# Tuning a nanobody against a Microbispora DUF1876 protein

The target is a DUF1876 domain-containing protein from Microbispora.

Target sequence: MESKRWTVEIFVNEDDKDDVTTATAVLYTPSGRRHESVGRARRNPADRPVPEIGDELAAGRALADLGSKLIGDGAEDVAQLAGPAYESY

Starting nanobody, numbered sequentially along the chain: EVKLVESGGGLVQPGGSLRLSCAASGSFSSIITMGWYRQTPGKQRDLVADISGMGFTYYGDSVKGRFTISRDNTKNTVYLQMNSLKPEDTAVYYCYGLDGKANKYWGQGTQVTVSS

Predicted starting complex, target first:
């Protein structure tokens, strides 16, 4: 039996100026692939300021996006060998 | 804002070695990933290697086993040790950084030339 450990690093940034929380998730797989995903959450000013809610929502959105990318890579691998695509800013 | 400063490029013979460094300076939140891209004329930039804050690394297939990336988080500095250099490694090498707000930063580039 073979067990592999995967680690996702999630960095959560709370920007007080615009009430936006940004979560950035990065994953380096043992097979040598690299993924990054971003999730954001804006606090409703009518709500109690509980920063953990924004953190969880942003992180959840980042993880959901990462999950979609992993599923997409799996489908692509079945069809063909492809290198990672990335964008410059 | 954030500045990335590369150093260590130059001319080297095939089979030789170079060590690139890149320091992040300026006002920034946290730099979470740092690394290197390279570009030859007429081609898009290729990711050579990068390293996360926890030390996980990625290497492009053409450089695995020859290049080693490392990072000093206290200085926000990344290093690329390039061994067994080949003419195909000739390119402009750009430092790259990703900060905690998901902003991406690029250095000015340093030329690496591998030629007899």
């Amino acid at each position: 039996m073979e067990s592999k450990r995967w680690t996702v690093e999630i960095f959560v940034n709370e920007d007080d100026k615009d009430d936006v929380t940004t979560a950035t998730a990065v994953l380096y797989t043992p097979s040598g692939r690299r993924h990054e995903s971003v999730g954001r959450a804006r606090r409703n000013p009518a709500d109690r300021p509980v920063p953990e809610i924004g953190d969880e929502l942003a992180a959840g959105r980042a993880l959901a996006d990462l999950g979609s990318k992993l599923i997409g890579d799996g489908a692509e691998d079945v069809a063909q060998l492809a290198g990672p695509a990335y964008e410059s800013y | 804002e954030v500045k990335l400063v590369e150093s260590g490029g130059g001319l080297v013979q095939p089979g030789g070695s170079l060590r690139l460094s890149c320091a992040a300076s300026g006002s920034f939140s946290s730099i979470i990933t740092m690394g290197w891209y390279r570009q030859t004329p007429g081609k898009q930039r290729d990711l050579v290697a990068d390293i996360s804050g926890m030390g996980f690394t990625y290497y492009g297939d053409s450089v695995k086993g020859r290049f080693t990336i490392s990072r000093d988080n206290t200085k926000n500095t990344v290093y690329l040790q390039m061994n067994s250099l080949k003419p195909e490694d000739t390119a402009v090498y750009y430092c790259y950084g990703l900060d905690g707000k998901a902003n991406k930063y690029w250095g000015q580039g340093t030329q690496v030339t591998v030629s007899s």

Every structure and outcome described here is a computed prediction, not an experimental measurement.

## 1. Y59H

The first variant carries Y59H in the nanobody's CDR2, where the tyrosine has no lasting contact with the target. Predicted binding is essentially unchanged. The histidine does not engage the target either, which is probably why the swap matters so little. The starting design remains the current lead.

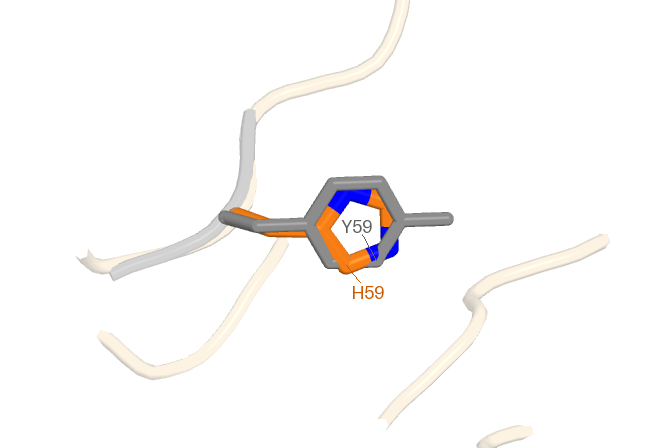
The Y59H site, with the old side chain in gray and the new one in orange; target residues, blue in close-ups, are too distant to appear here. These views use one predicted model apiece and draw its polar contacts as dashes; the text counts only contacts that most of the models share.

## 2. Y58V

Next door, Y58V replaces a tyrosine that rests against target Y28, G32 and R34. The mutation is predicted to weaken binding and is set aside. The variant cannot be placed reliably on the target, so we have no new contacts to inspect. A reasonable guess is that the interface, as it stands, depends on the broad surface of the ring.

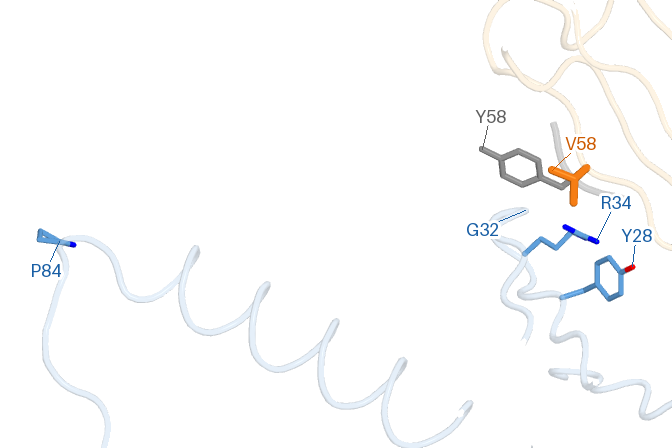
Y58V on the nanobody, with target Y28, G32, R34 and P84.

## 3. K104N

In CDR3, K104N removes a lysine that forms a salt bridge with target E36. The predicted effect is negative, and the lysine stays. No convincing binding mode emerges, but asparagine is shorter and neutral, so loss of the charge pair is the likely cost.

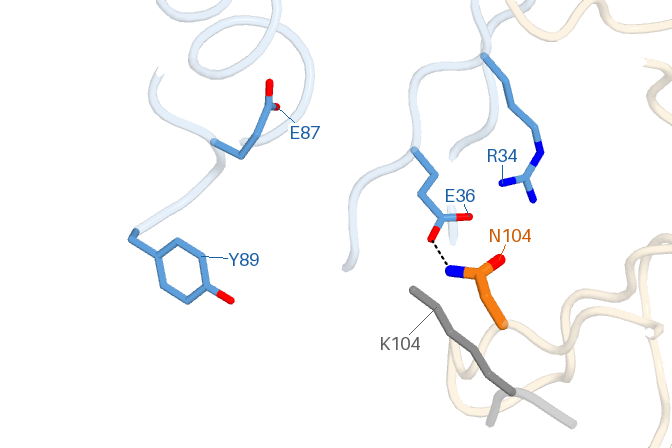
K104N, shown with target R34, E36, E87 and Y89.

## 4. I51F

I51F enlarges a CDR2 residue that only grazes target Y28. The mutation is predicted to be tolerated, without any real gain.

The phenylalanine makes no persistent contact, but the nanobody shifts on the target. Binder T33 gains a hydrogen bond to target R34, binder Y58 gains one to target E9, and binder M54 meets target F11. In exchange, M54 loses its backbone hydrogen bond with target E9, and binder F56 leaves target T7 and Y28. These changes may simply cancel, and I51F is not kept.

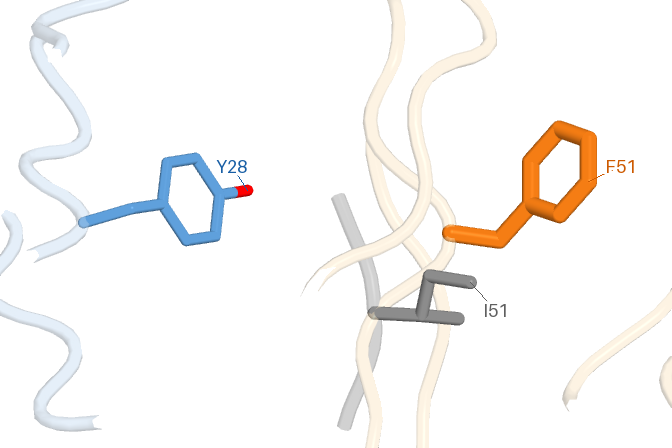
I51F beside target Y28.

## 5. Y96R

At the base of CDR3, Y96R replaces a tyrosine that makes only glancing contact with target R34. This is predicted to strengthen binding, and the variant becomes the current lead.

The arginine forms a salt bridge with target E36, while binder T33 now lies against target V26 and hydrogen-bonds to target R34. The new positive charge also sits close to that of R34, which should be unfavorable. Presumably the pairing with E36 and the closer fit around T33 outweigh the repulsion.

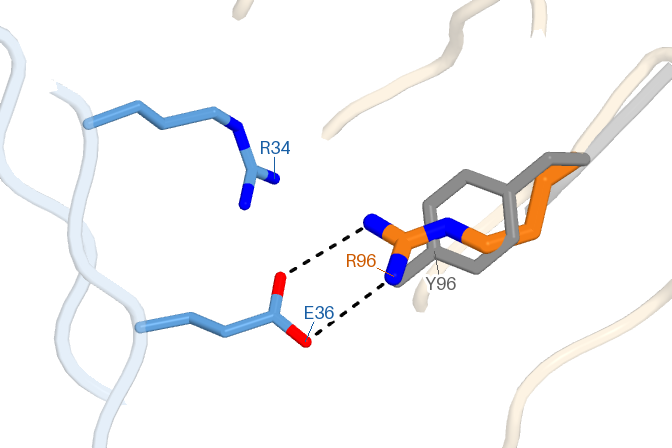
Y96R with target R34 and E36.

## 6. G100A

G100A adds a methyl group to a CDR3 glycine whose backbone hydrogen-bonds to target T24. The predicted effect is neutral. The alanine touches target F11, but the bond to T24 is gone, suggesting a roughly even trade of a polar contact for a small nonpolar one. The current lead keeps its glycine.

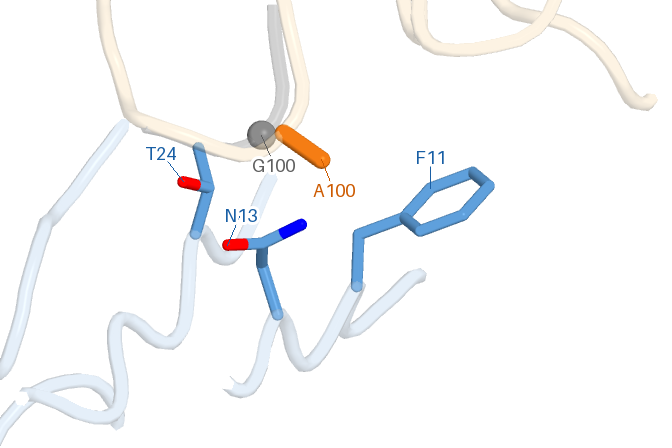
G100A near target F11, N13 and T24, with the previous binder superimposed on the new pose.

## 7. D50G

Binder D50, in CDR2, nestles against target Y28 and R34, making a hydrogen bond to the former and a salt bridge to the latter. D50G deletes that side chain. It is predicted to destabilize the complex severely and is dropped.

There is no dependable model of the bound variant. Glycine can supply neither polar interaction and would probably leave a gap, and any of these losses could contribute.

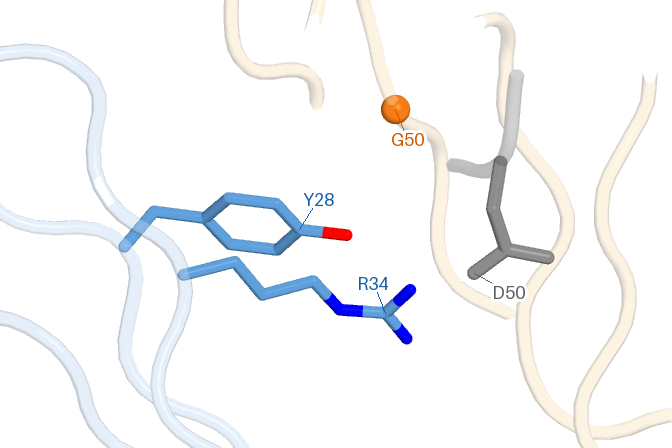
D50G opposite target Y28 and R34.

## 8. S52Y

S52Y puts an aromatic ring in place of a CDR2 serine that hydrogen-bonds to target E9 and sits against target Y28. The predicted effect is strongly negative, so serine is retained. With no trustworthy pose we can only infer the cause: tyrosine is probably too large for this space, and its hydroxyl would lie far from where the serine's meets E9.

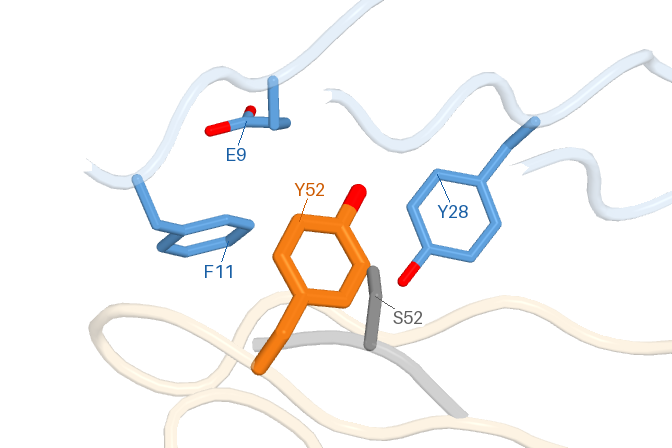
S52Y with target E9, F11 and Y28.

## 9. Y58D

In the current lead, binder Y58 lies across target Y28, G32, R33 and R34, and Y58D swaps it for a short acid. This is predicted to diminish binding sharply, and the variant is discarded.

Its bound arrangement is unresolved. The nearby target arginines might seem to invite a negative charge, but burying a carboxylate against target Y28 and G32 would mean stripping away its water, probably without a well-placed partner to compensate.

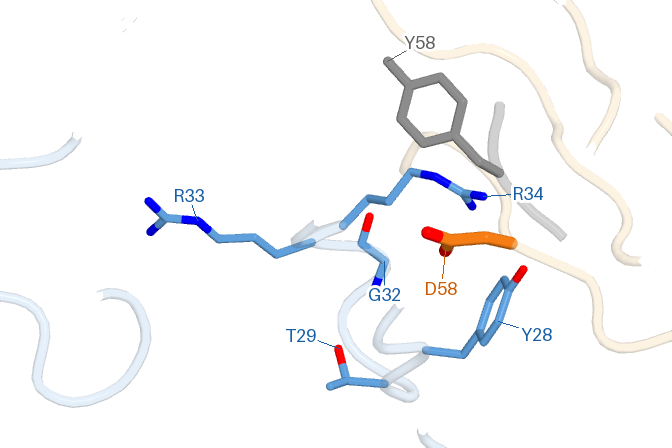
Y58D alongside target Y28, T29, G32, R33 and R34.

## 10. S52M

S52M places a long, flexible side chain where the binder's serine contacts target E9 and Y28. The mutation is predicted to be highly damaging and is not carried forward. It yields no reliable complex. Methionine can bend in ways tyrosine cannot, yet it also fares badly, which points to a need for small size, the serine's hydrogen bond, or both.

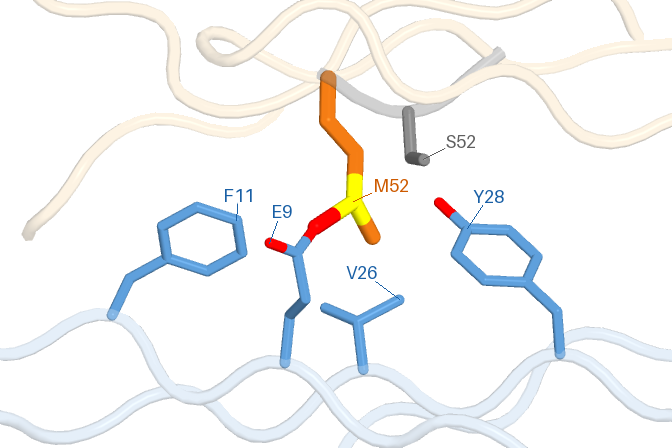
S52M among target E9, F11, V26 and Y28.

## 11. Y58E

Y58E introduces an acid one methylene longer than aspartate, replacing the ring that covers target Y28 and G32 through R34. Predicted binding is much weaker, leaving the current lead as it is. Again the docking is too uncertain to interpret. Since the extra reach brings no rescue, the charge itself may be ill suited to this patch.

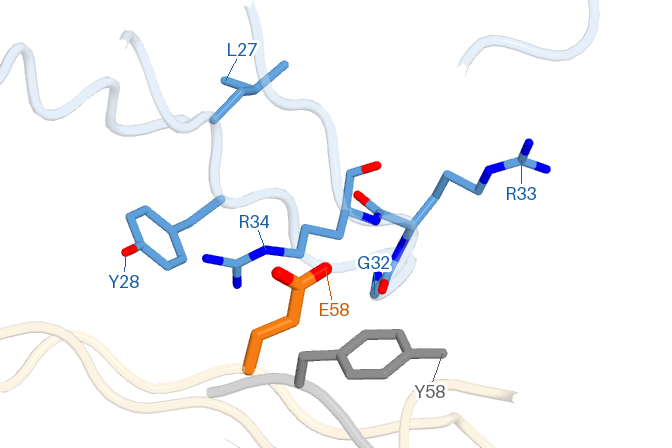
Y58E with target L27, Y28, G32, R33 and R34.

## 12. K101T

Back in CDR3, K101T shortens a lysine that, in the current lead, leans on target N13. The change is predicted to leave binding about where it was. Threonine touches N13 as well, so that contact seems to need neither length nor positive charge. With nothing gained, the lysine stays.

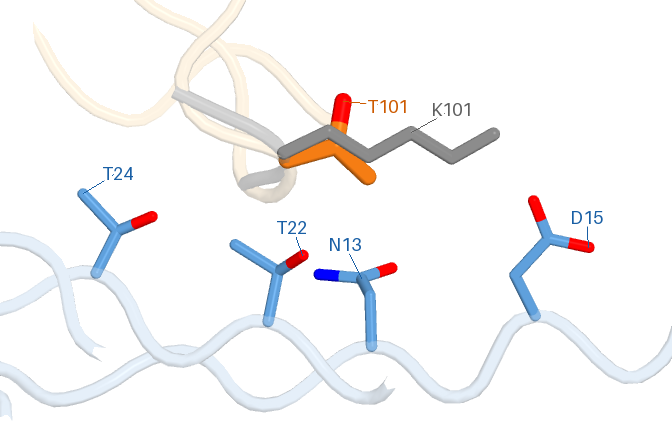
K101T near target N13, D15, T22 and T24.

## 13. Y58V

Y58V is now made on a nanobody carrying Y96R, in which the tyrosine spans target Y28, G32, R33 and R34. Here it is predicted to boost binding, and it joins Y96R in the current lead.

Valine keeps the contacts with target Y28 and G32 and gives up those with the arginines. Binder K64, in the framework, gains a hydrogen bond to the backbone of target P30, and binder K104 recovers the salt bridge to target E36 seen in the starting design. Meanwhile binder G100 loses its backbone bond to target T24, and binder K101 moves off target N13.

The same mutation has a negative predicted effect in variant 2, and the backgrounds differ only by Y96R. Perhaps R96 secures the interface well enough that the large ring becomes dispensable, letting a compact nonpolar residue support a different fit.

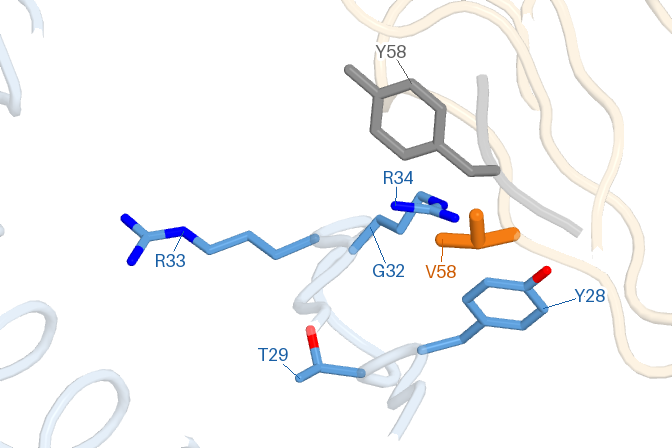
Y58V with target Y28, T29, G32, R33 and R34.

## 14. G100A

G100A is repeated on the updated lead, where the glycine only brushes target N13, T22 and T24. There is no appreciable change in predicted binding. This time the alanine rests on target N13, apparently too modest a contact to matter, and the glycine is kept.

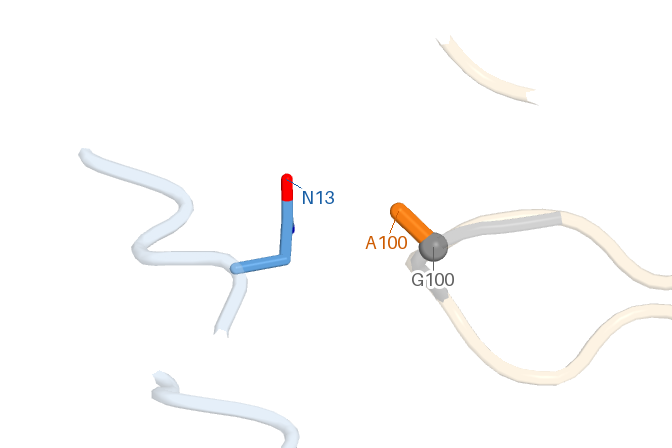
G100A next to target N13.

## 15. D50N

D50N substitutes an amide for the carboxylate that hydrogen-bonds to target Y28 and pairs with target R34. It is predicted to weaken binding greatly, so aspartate remains.

No credible pose is available, but the comparison with D50G is useful. Asparagine preserves the size of aspartate and can still form hydrogen bonds. Both replacements remove the negative charge, making the salt bridge with R34 the likeliest essential feature.

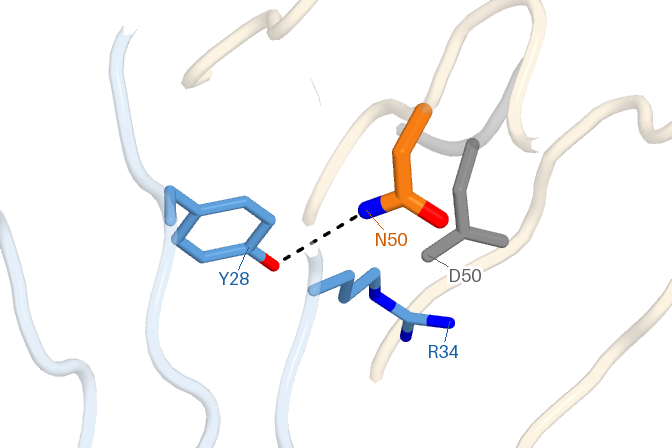
D50N facing target Y28 and R34.

## 16. F56S

F56S exchanges a CDR2 phenylalanine, which lies over target T7, E9 and Y28, for a small polar residue. The mutation is predicted to be advantageous and enters the current lead alongside Y96R and Y58V.

The serine loses touch with target T7 but stays against Y28 and hydrogen-bonds to E9. Binder M54 also gains contact with target F11. A hydroxyl is plausibly a better neighbor for the E9 carboxylate than a nonpolar ring, and removing bulk may help the loop settle.

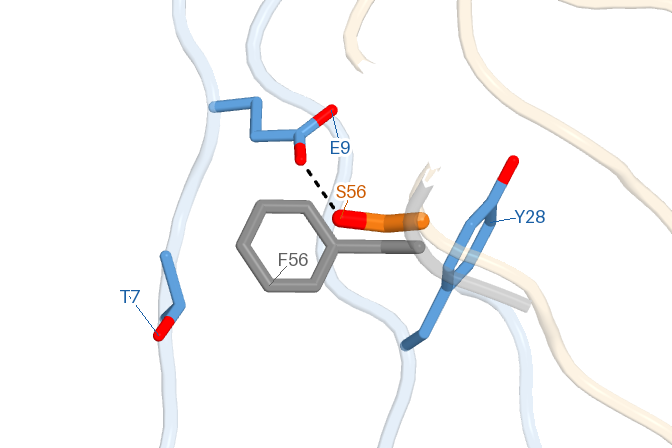
F56S with target T7, E9 and Y28.

## 17. S52Y

S52Y is tried again, now with smaller residues at binder positions 56 and 58. Here S52 hydrogen-bonds to target E9 and sits against target Y28, with which it also shares a backbone hydrogen bond. The mutation is predicted to destabilize the complex markedly and is rejected.

Once more, no clear bound structure emerges. Trimming the neighbors does not appear to make room for a ring, or to make the serine's bonds expendable.

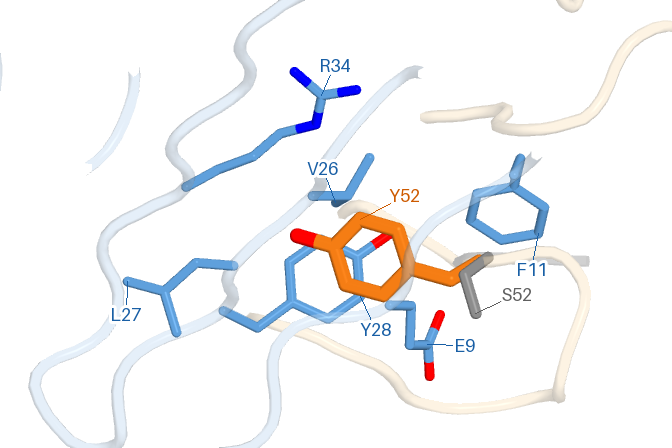
S52Y superimposed on the earlier design's pose, with target E9, F11, V26, L27, Y28 and R34.

## The final design

The best design combines F56S, Y58V and Y96R. It is predicted to bind far better than the starting nanobody, although confidence in its modelled interface is only moderate.

Final sequence: EVKLVESGGGLVQPGGSLRLSCAASGSFSSIITMGWYRQTPGKQRDLVADISGMGSTVYGDSVKGRFTISRDNTKNTVYLQMNSLKPEDTAVYYCRGLDGKANKYWGQGTQVTVSS

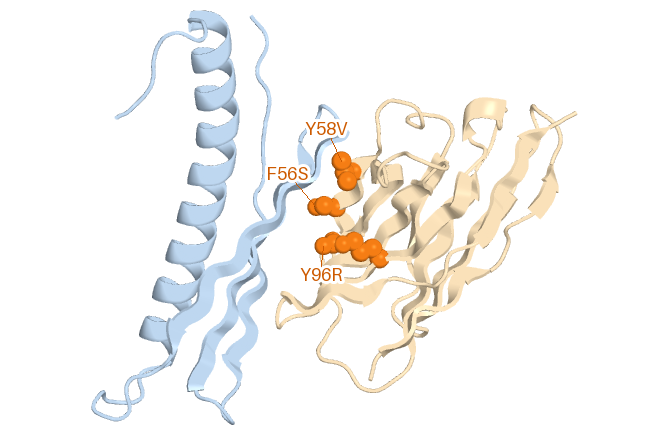
The whole final complex, with the target in pale blue, the nanobody in pale orange and the side chains changed by F56S, Y58V and Y96R as orange spheres.

## What this target wants from a binder

The predictions favor a binder that lies across the target's strands and matches their exposed charges. CDR2 appears to carry the core of the interface, around target E9, Y28 and R34. Binder position 50 calls for aspartate to pair with R34, and positions 52 and 56 favor serines that hydrogen-bond to E9 while fitting against Y28. Position 58 prefers an uncharged packing residue, with valine ahead of tyrosine only once binder R96 is present.

In CDR3, the favored arrangement has the positive side chains of R96 and K104 paired with target E36. Further packing comes from binder I32 and M54 on target F11, binder T33 on target V26, and binder A102 on target V38, though none of these is tested by mutation. The substitutions tried at binder positions 51, 59, 100 and 101 make little predicted difference.

The predictions argue against neutralizing binder D50, adding bulk at 52 or placing an acid at 58, and, at least in the starting design, against removing the charge at 104.